# Redesigning a minibinder against a four helix bundle protein

The target is a four helix bundle protein from the Bacteroidota/Chlorobiota group.

Target sequence: MSLQNTFVQRTKLFVINVIKLYKELPNTTEAQIIGRQWVRCSSSVGANYRAACRARSQKEFSAKLSIVAEEADESIFWMEILIGVEIMSMEKLNYVFKEARKF

Starting binder: SEAEEQARLEAEANAAHVKQMTRFVAYFKRYSKFGREDDEEFNELFQLKADAQEEFDATGDLETYQVLVARIRDLADYLEKVLPILEAA

Backbone model:
């Protein structure tokens, strides 16, 4: 195991798993619209958490962590929509759902 | 072996990084609500952590990584100390 910012790696794994699940979505218009929003905000979690780890001030760190929390909450919203319209099950989403709540 | 010892030390350092970063982020979320942007002691510790992150980014070696972990621990320890006082006020 190489030396890594393990929290950055955890958010990267989260984004990868979201994308893998996105690939399982049907090619219907509604599934693709919801899925693209889900991938966008989930990728933003990873990008902004990485930026937070390199912040040089308390203000910058706080701002980046706030964006992470906001984007993680939005990812949860889109997952709830996917479940609600019966496009995906909670069972399939379990890992990424639990990870998003920790951010 | 020497390779096995290096791998063990890196795994230990990675585990310590996760532990301390988890503590720090959780404490910081509580701390940030108090509007203490002028806390000189916190800001000095944060600058030391920022410098350590930059040094590790440049070198990638175990020694600079261990310094980074220590700086994160110092931040978490500081917040652990001051949060009860802030929250009691």
């Amino acid at each position: 195991m190489s030396l890594q910012n393990t929290f950055v790696q955890r958010t990267k794994l989260f984004v990868i798993n979201v994308i893998k699940l996105y690939k399982e979505l049907p090619n219907t218009t509604e599934a693709q619209i919801i899925g693209r929003q889900w991938v966008r905000c989930s990728s933003s979690v990873g990008a902004n958490y990485r930026a937070a780890c390199r912040a040089r001030s308390q203000k910058e760190f706080s701002a980046k962590l706030s964006i992470v929390a906001e984007e993680a909450d939005e990812s949860i919203f889109w997952m709830e929509i996917l479940i609600g319209v019966e496009i995906m099950s909670m069972e399939k989403l379990n890992y990424v759902f639990k990870e998003a709540r920790k951010f | 072996s020497e390779a096995e010892e290096q791998a063990r030390l890196e795994a230990e350092a990675n585990a310590a990084h996760v532990k301390q970063m988890t503590r720090f982020v959780a404490y910081f979320k509580r701390y940030s609500k108090f509007g203490r942007e002028d806390d000189e002691e916190f800001n000095e510790l944060f600058q030391l952590k920022a410098d350590a992150q930059e040094e590790f980014d440049a070198t990638g070696d175990l020694e600079t990584y261990q310094v980074l972990v220590a700086r994160i621990r110092d931040l978490a320890d500081y917040l652990e100390k001051v949060l009860p006082i802030l929250e009691a006020a």

All structures here are computer models, and the effects on binding are estimates that no experiment has tested.

1. The starting binder is the reference, the design to beat. With V to L at position 18 and Y to F at position 65, predicted binding is much weaker, and the model cannot place the binder reliably. In the reference, V18 on helix 1 rests against target T6, while Y65 on helix 3 lies against target L3 and Q4 and hydrogen-bonds to the Q4 backbone. Phenylalanine lacks the hydroxyl for that bond, a plausible cost, though the leucine may contribute too.

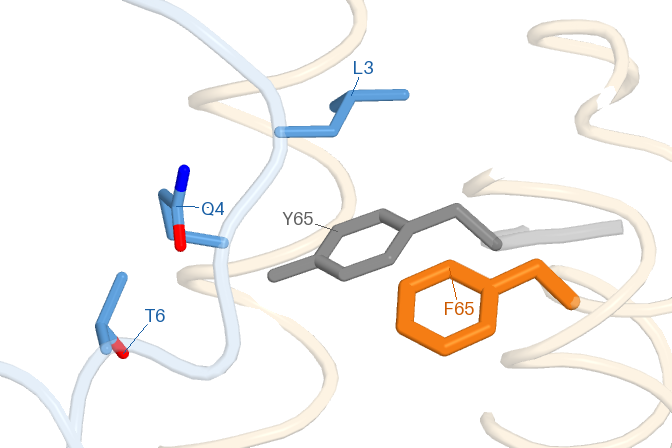
Y to F at position 65, overlaid on the reference pose near target L3, Q4 and T6, with the old side chain gray, the new one orange and target residues blue. The close-ups each come from a single predicted structure, whose polar contacts are dashed; a bond that most other predictions lack is treated as absent in the text.

2. Replacing F with Y at position 42 and A with M at position 50 gives a far poorer predicted binder, with no dependable pose. Both sites are on helix 2, where F42 meets target Q58 and A50 meets target R56. Each replacement adds bulk at an existing contact, so crowding at either is possible.

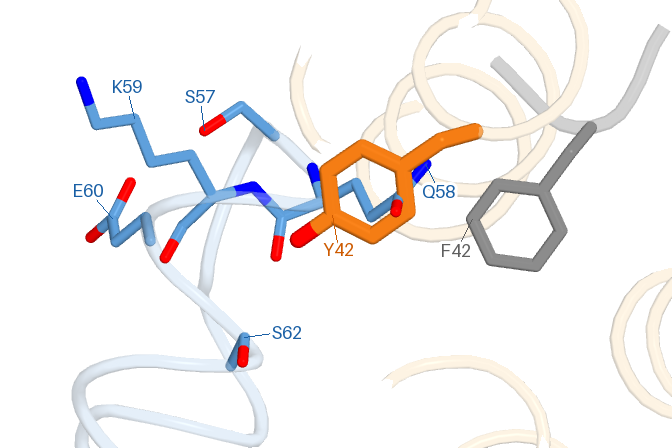
F to Y at position 42, overlaid on the reference pose near target S57, Q58 and S62.

3. The design with D to T at position 51 and D to W at position 57 ranks lower. These helix 2 aspartates form salt bridges in the reference, D51 with target R56 and D57 with target R54. T51 only grazes R56, and W57 lies against target R50, C53 and R54. Binder Q47 gains a hydrogen bond to the target R56 backbone, but the new contacts apparently do not repay the lost charge pairing.

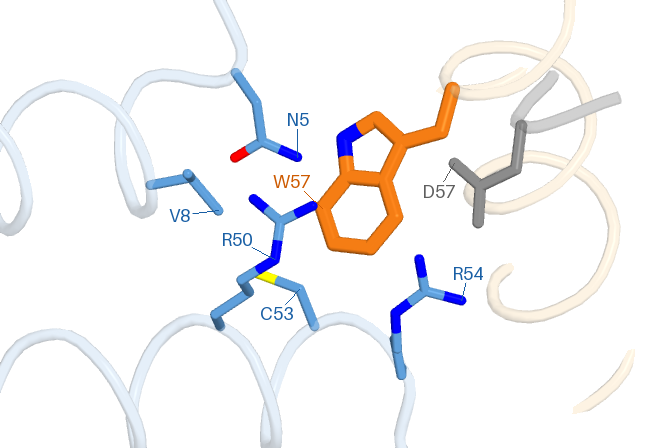
D to W at position 57, with target R50, C53 and R54.

4. With Y to R at position 31 and F to Y at position 42, the design scores far below the reference and has no reliable placement. Y31, on helix 1, only brushes target Q58, the residue F42 leans on. Tyrosine at 42 is shared with design 2, which makes it a suspect, but it is never tested alone.

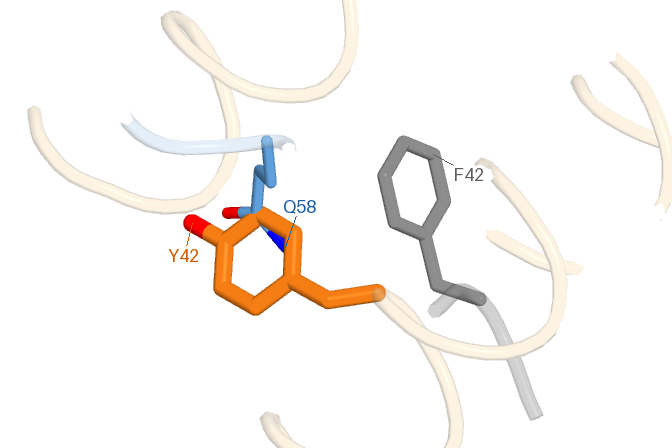
F to Y at position 42, overlaid on the reference pose beside target Q58.

5. E to M at position 54 and G to P at position 60 leave predicted binding about the same. On helix 2, M54 trades the glutamate's salt bridge with target R56 for side-chain packing against that arginine. The loop proline gives up only a faint contact with target L3. This salt bridge looks dispensable, perhaps because binder D51 is still there to pair with R56.

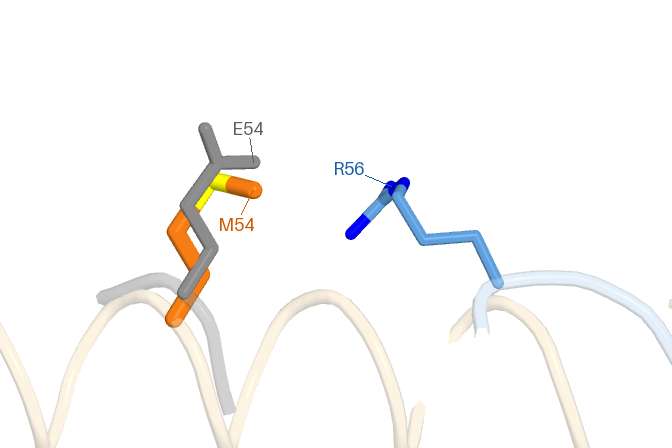
E to M at position 54, with target R56.

6. The design carrying F to A at position 24 and F to S at position 28 is predicted to bind much more weakly. These helix 1 rings both lie against target F61, and F28 also reaches target Q58, S62 and L65. A24 hardly meets F61, S28 keeps only F61, and binder R36 and N43 lose their hydrogen bonds to Q58. Binder V25 and F46 pick up target L65 and Q58 respectively, seemingly a poor substitute for the aromatic cover.

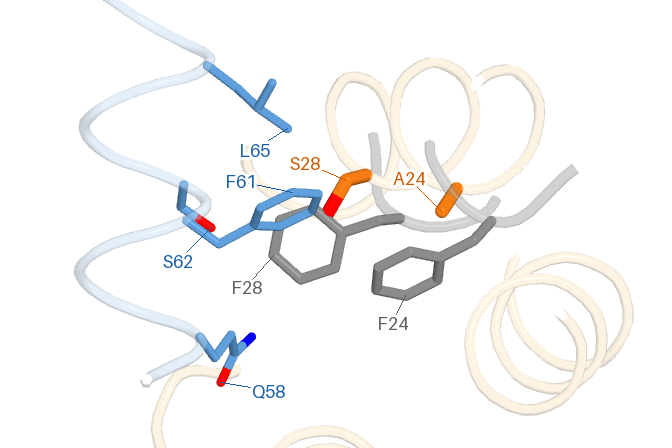
F to A at position 24 and F to S at position 28, with target Q58, F61, S62 and L65.

7. Predicted binding is much weaker with E to K at position 10 and Y to K at position 65, and the pose is uncertain. In the reference, E10 on helix 1 and Y65 both contact target L3. Lysine offers no ring to that leucine, and the extra positive charge may be unwelcome near an arginine-rich site.

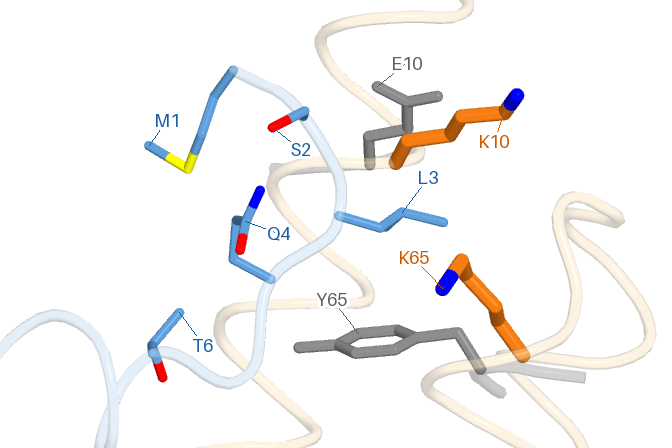
E to K at position 10 and Y to K at position 65, overlaid on the reference pose near target S2, L3 and Q4.

8. With G to K at position 60 and D to E at position 61, the design ranks about level with the reference. These loop positions merely skim target L3 before and after, which probably explains their tolerance.

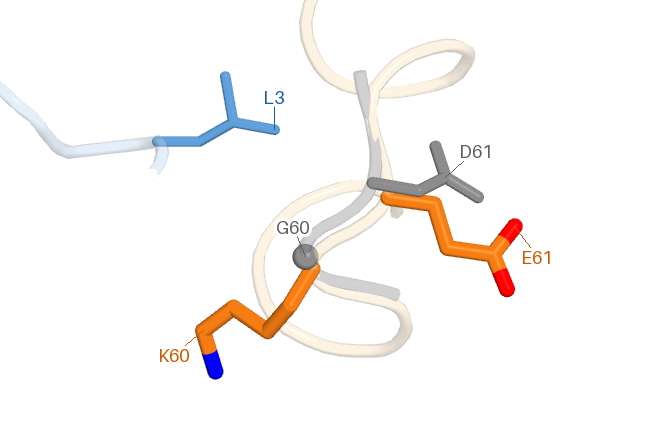
G to K at position 60 and D to E at position 61, with target L3.

9. Q to E at position 47 and A to G at position 70 make little difference to predicted binding. Q47, on helix 2, is at the fringe of target R56, and the glutamate makes no lasting contact despite its complementary charge. Position 70, on helix 3, has no persistent target contact in either form.

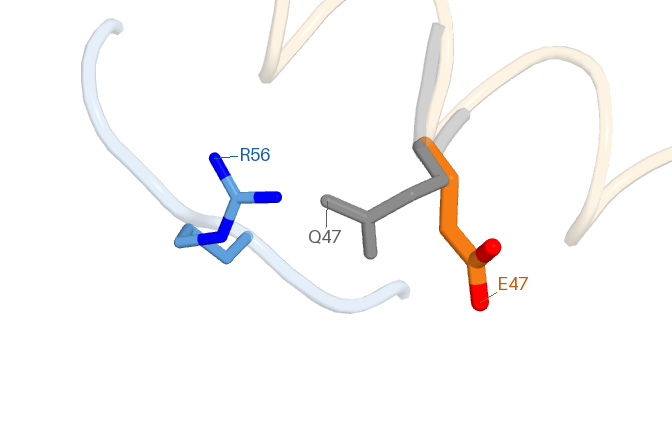
Q to E at position 47, with target R56.

10. Combining N to Q at position 14 with Y to F at position 65 yields a much poorer predicted binder. N14, on helix 1, hydrogen-bonds to the backbone of target S2 and Q4, whereas the longer glutamine only brushes this segment. F65 has no sustained contact, and binder H17 and L62 let go of target N5 and L3 respectively. Losing both sets of backbone bonds seems to release the target's N-terminal stretch.

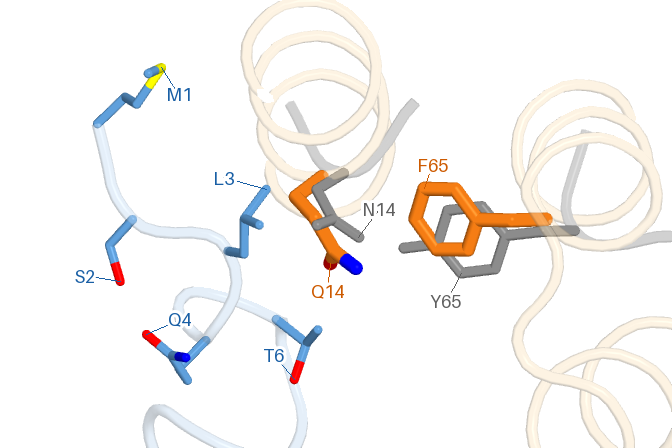
N to Q at position 14 and Y to F at position 65, with target S2, L3 and Q4.

11. The design with F to D at position 28 and E to D at position 54 ranks far lower. D54 keeps the salt bridge to target R56, which points toward position 28. There, aspartate hydrogen-bonds to target Q58 and S62 and still touches F61, but no longer reaches L65. As in design 6, binder R36 and N43 lose their bonds to Q58, suggesting that the ring also helps organize its surroundings.

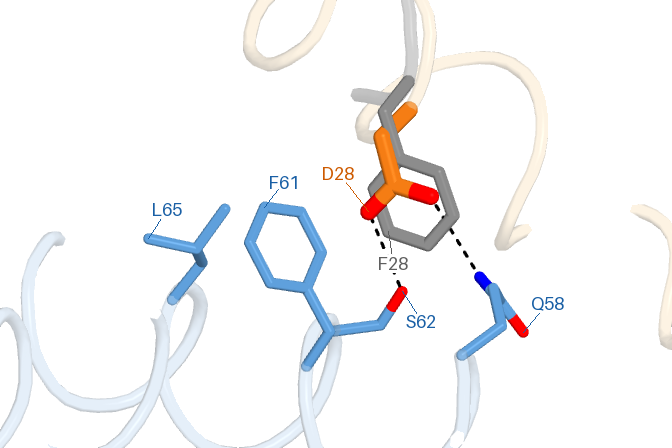
F to D at position 28, with target Q58, F61, S62 and L65.

12. With E to R at position 37 and F to M at position 42, predicted binding is much weaker. The loop glutamate has only a glancing contact with target Q58, and the arginine has no steady one. M42 still meets Q58, but binder N43 loses its hydrogen bond there, and binder F46 gains Q58 while leaving target A55. A flexible methionine may support this corner less well than the ring, though the charge reversal could also matter.

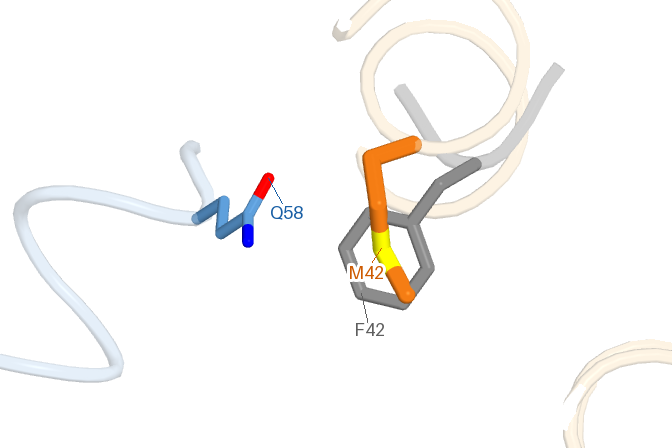
F to M at position 42, with target Q58.

13. Replacing N with R at position 14 and V with F at position 18 gives a design predicted to bind more tightly. R14 gives up the asparagine's bonds to target S2 and Q4, instead lying along target M1 and hydrogen-bonding to its backbone. F18 extends the valine's contact with target T6 to F7, and binder H17 gains a bond to the T6 backbone. Longer reach and added nonpolar contact may both help. The pair is carried forward as the new reference.

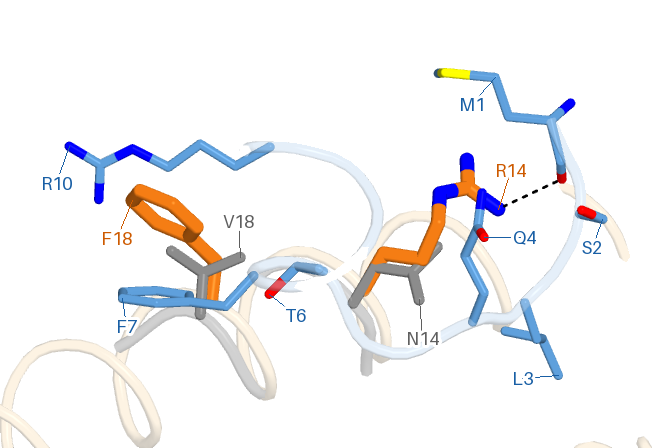
N to R at position 14 and V to F at position 18, with target M1, S2, Q4, T6 and F7.

14. With E to Y at position 37 and Q to R at position 53, the design scores far below the reference, and its pose cannot be trusted. E37 only skims target Q58, and Q53 on helix 2 only skims target N5 and C53, so lost contacts explain little. Added bulk, or a positive charge near target R54, might be responsible.

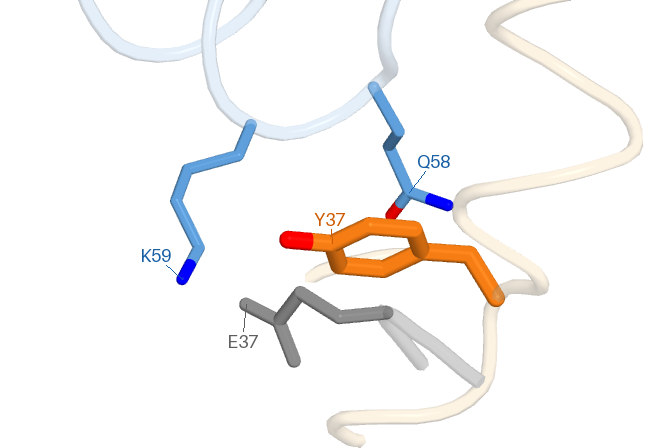
E to Y at position 37, overlaid on the reference pose near target Q58 and K59.

15. Predicted binding is stronger with A to K at position 26 and Q to E at position 53. Position 26, on helix 1, makes no regular target contact either way, while E53 turns a marginal contact into a hydrogen bond with target N5. Binder V25 also takes over from T22 against target F7. The new bond is the likelier explanation, although an indirect effect of the lysine remains possible. Both replacements stay, and this design becomes the reference.

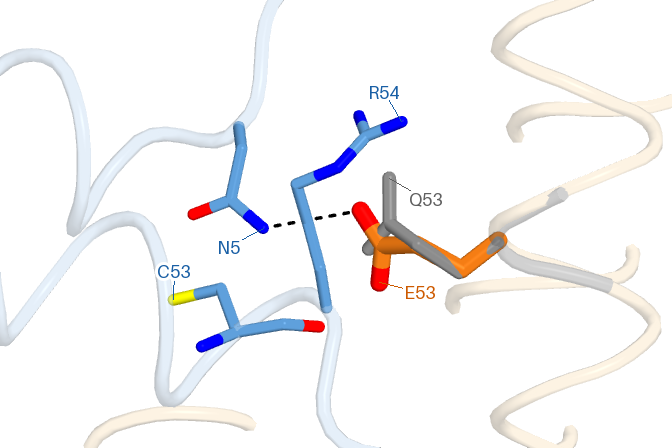
Q to E at position 53, with target N5, C53 and R54.

16. F to D at position 18 and Y to L at position 65 make a poorer predicted binder. D18 still touches target T6 and F7 and adds a salt bridge to target R10, but lacks the bond F18 makes to T6 through its own backbone. L65 keeps target L3 and loses Q4. Binder R14 leaves target M1, and binder H17 loses its bond to the T6 backbone. New contacts, including a backbone bond between binder G60 and target L3, apparently compensate only in part.

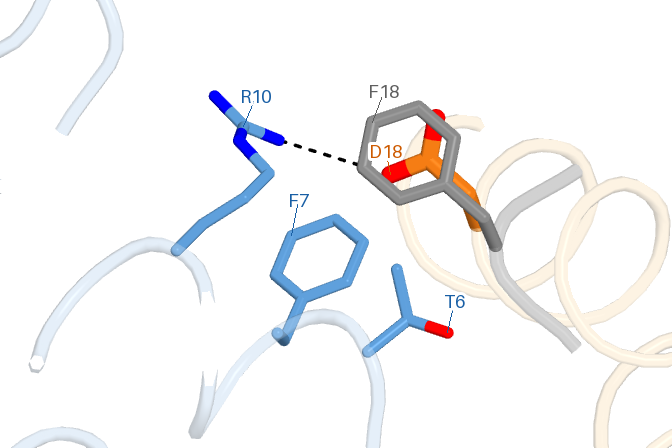
F to D at position 18, with target T6, F7 and R10.

17. The design with D to W at position 51 and Y to M at position 65 is predicted to bind far more weakly, and no convincing pose emerges. Tryptophan cannot form the salt bridge with target R56, and methionine cannot reproduce the tyrosine's bond to the target Q4 backbone. Either loss could be to blame.

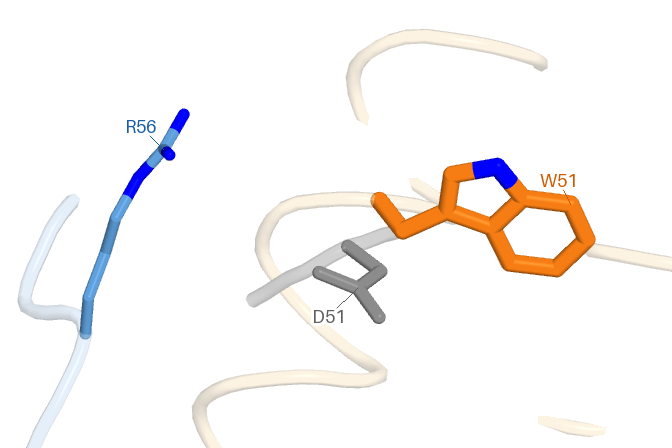
D to W at position 51, with target R56.

18. With R to I at position 8 and H to Q at position 17, both on helix 1, the design ranks much lower and cannot be positioned with confidence. R8 has no stable target contact, whereas H17 fits against target N5 and T6 and hydrogen-bonds to both the backbone and side chain of T6. Glutamine may fail to match the ring's geometry, though an effect of isoleucine on the binder itself is not excluded.

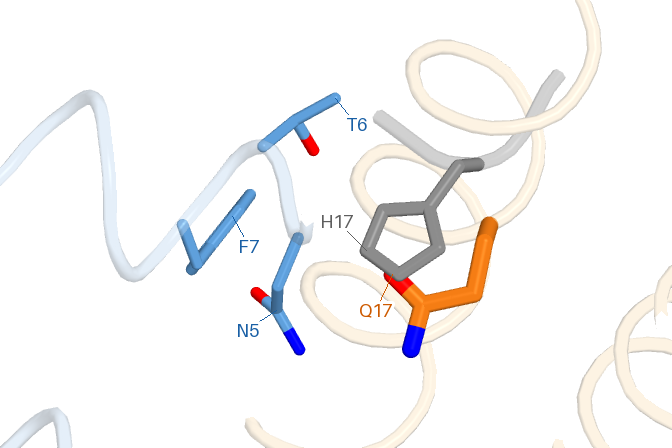
H to Q at position 17, overlaid on the reference pose near target N5, T6 and F7.

Design 15 is the best overall, with a confidently modeled interface and stronger predicted binding than the start. It carries N to R at position 14, V to F at position 18, A to K at position 26 and Q to E at position 53.

Final binder: SEAEEQARLEAEARAAHFKQMTRFVKYFKRYSKFGREDDEEFNELFQLKADAEEEFDATGDLETYQVLVARIRDLADYLEKVLPILEAA

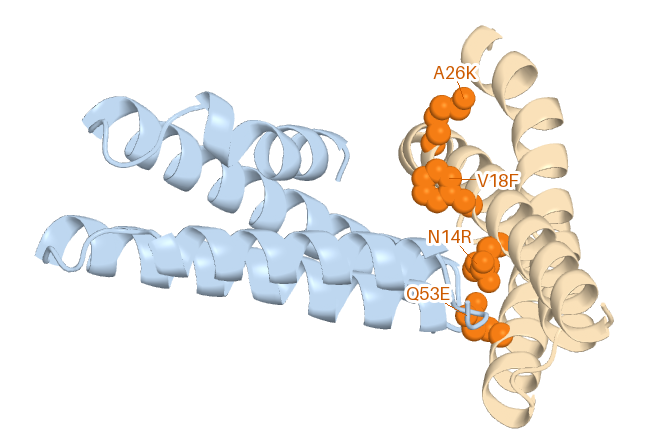
The final complex, with the target pale blue, the binder pale orange and side chains that differ from the start as orange spheres.

Because the replacements come in pairs, preferences at single positions are inferences. Along the target's N-terminal stretch, M1 to F7, the predictions favor rings and well-placed hydrogen bonds: binder R14 reaching the M1 backbone, H17 bonding to T6, F18 covering T6 and F7, E53 bonding to N5, and Y65 holding L3 and the Q4 backbone. Every design that replaces Y65 ranks lower.

Around target Q58, F61, S62 and L65, the predictions favor phenylalanines at binder positions 24, 28 and 42, with F46 alongside and N43 and the R36 backbone bonding to Q58. Target R56 and R54 appear best met by the aspartates at binder positions 51 and 57, with a small residue at 50. Binder position 54 accepts methionine, and peripheral positions 47, 60, 61 and 70 tolerate the replacements tried.

The changes to avoid, by these predictions, are exchanging the interface rings for small or charged side chains, removing the hydroxyl at binder position 65, and giving up both aspartates. A new hydrogen bond or salt bridge is unlikely to help if it costs the packing around it.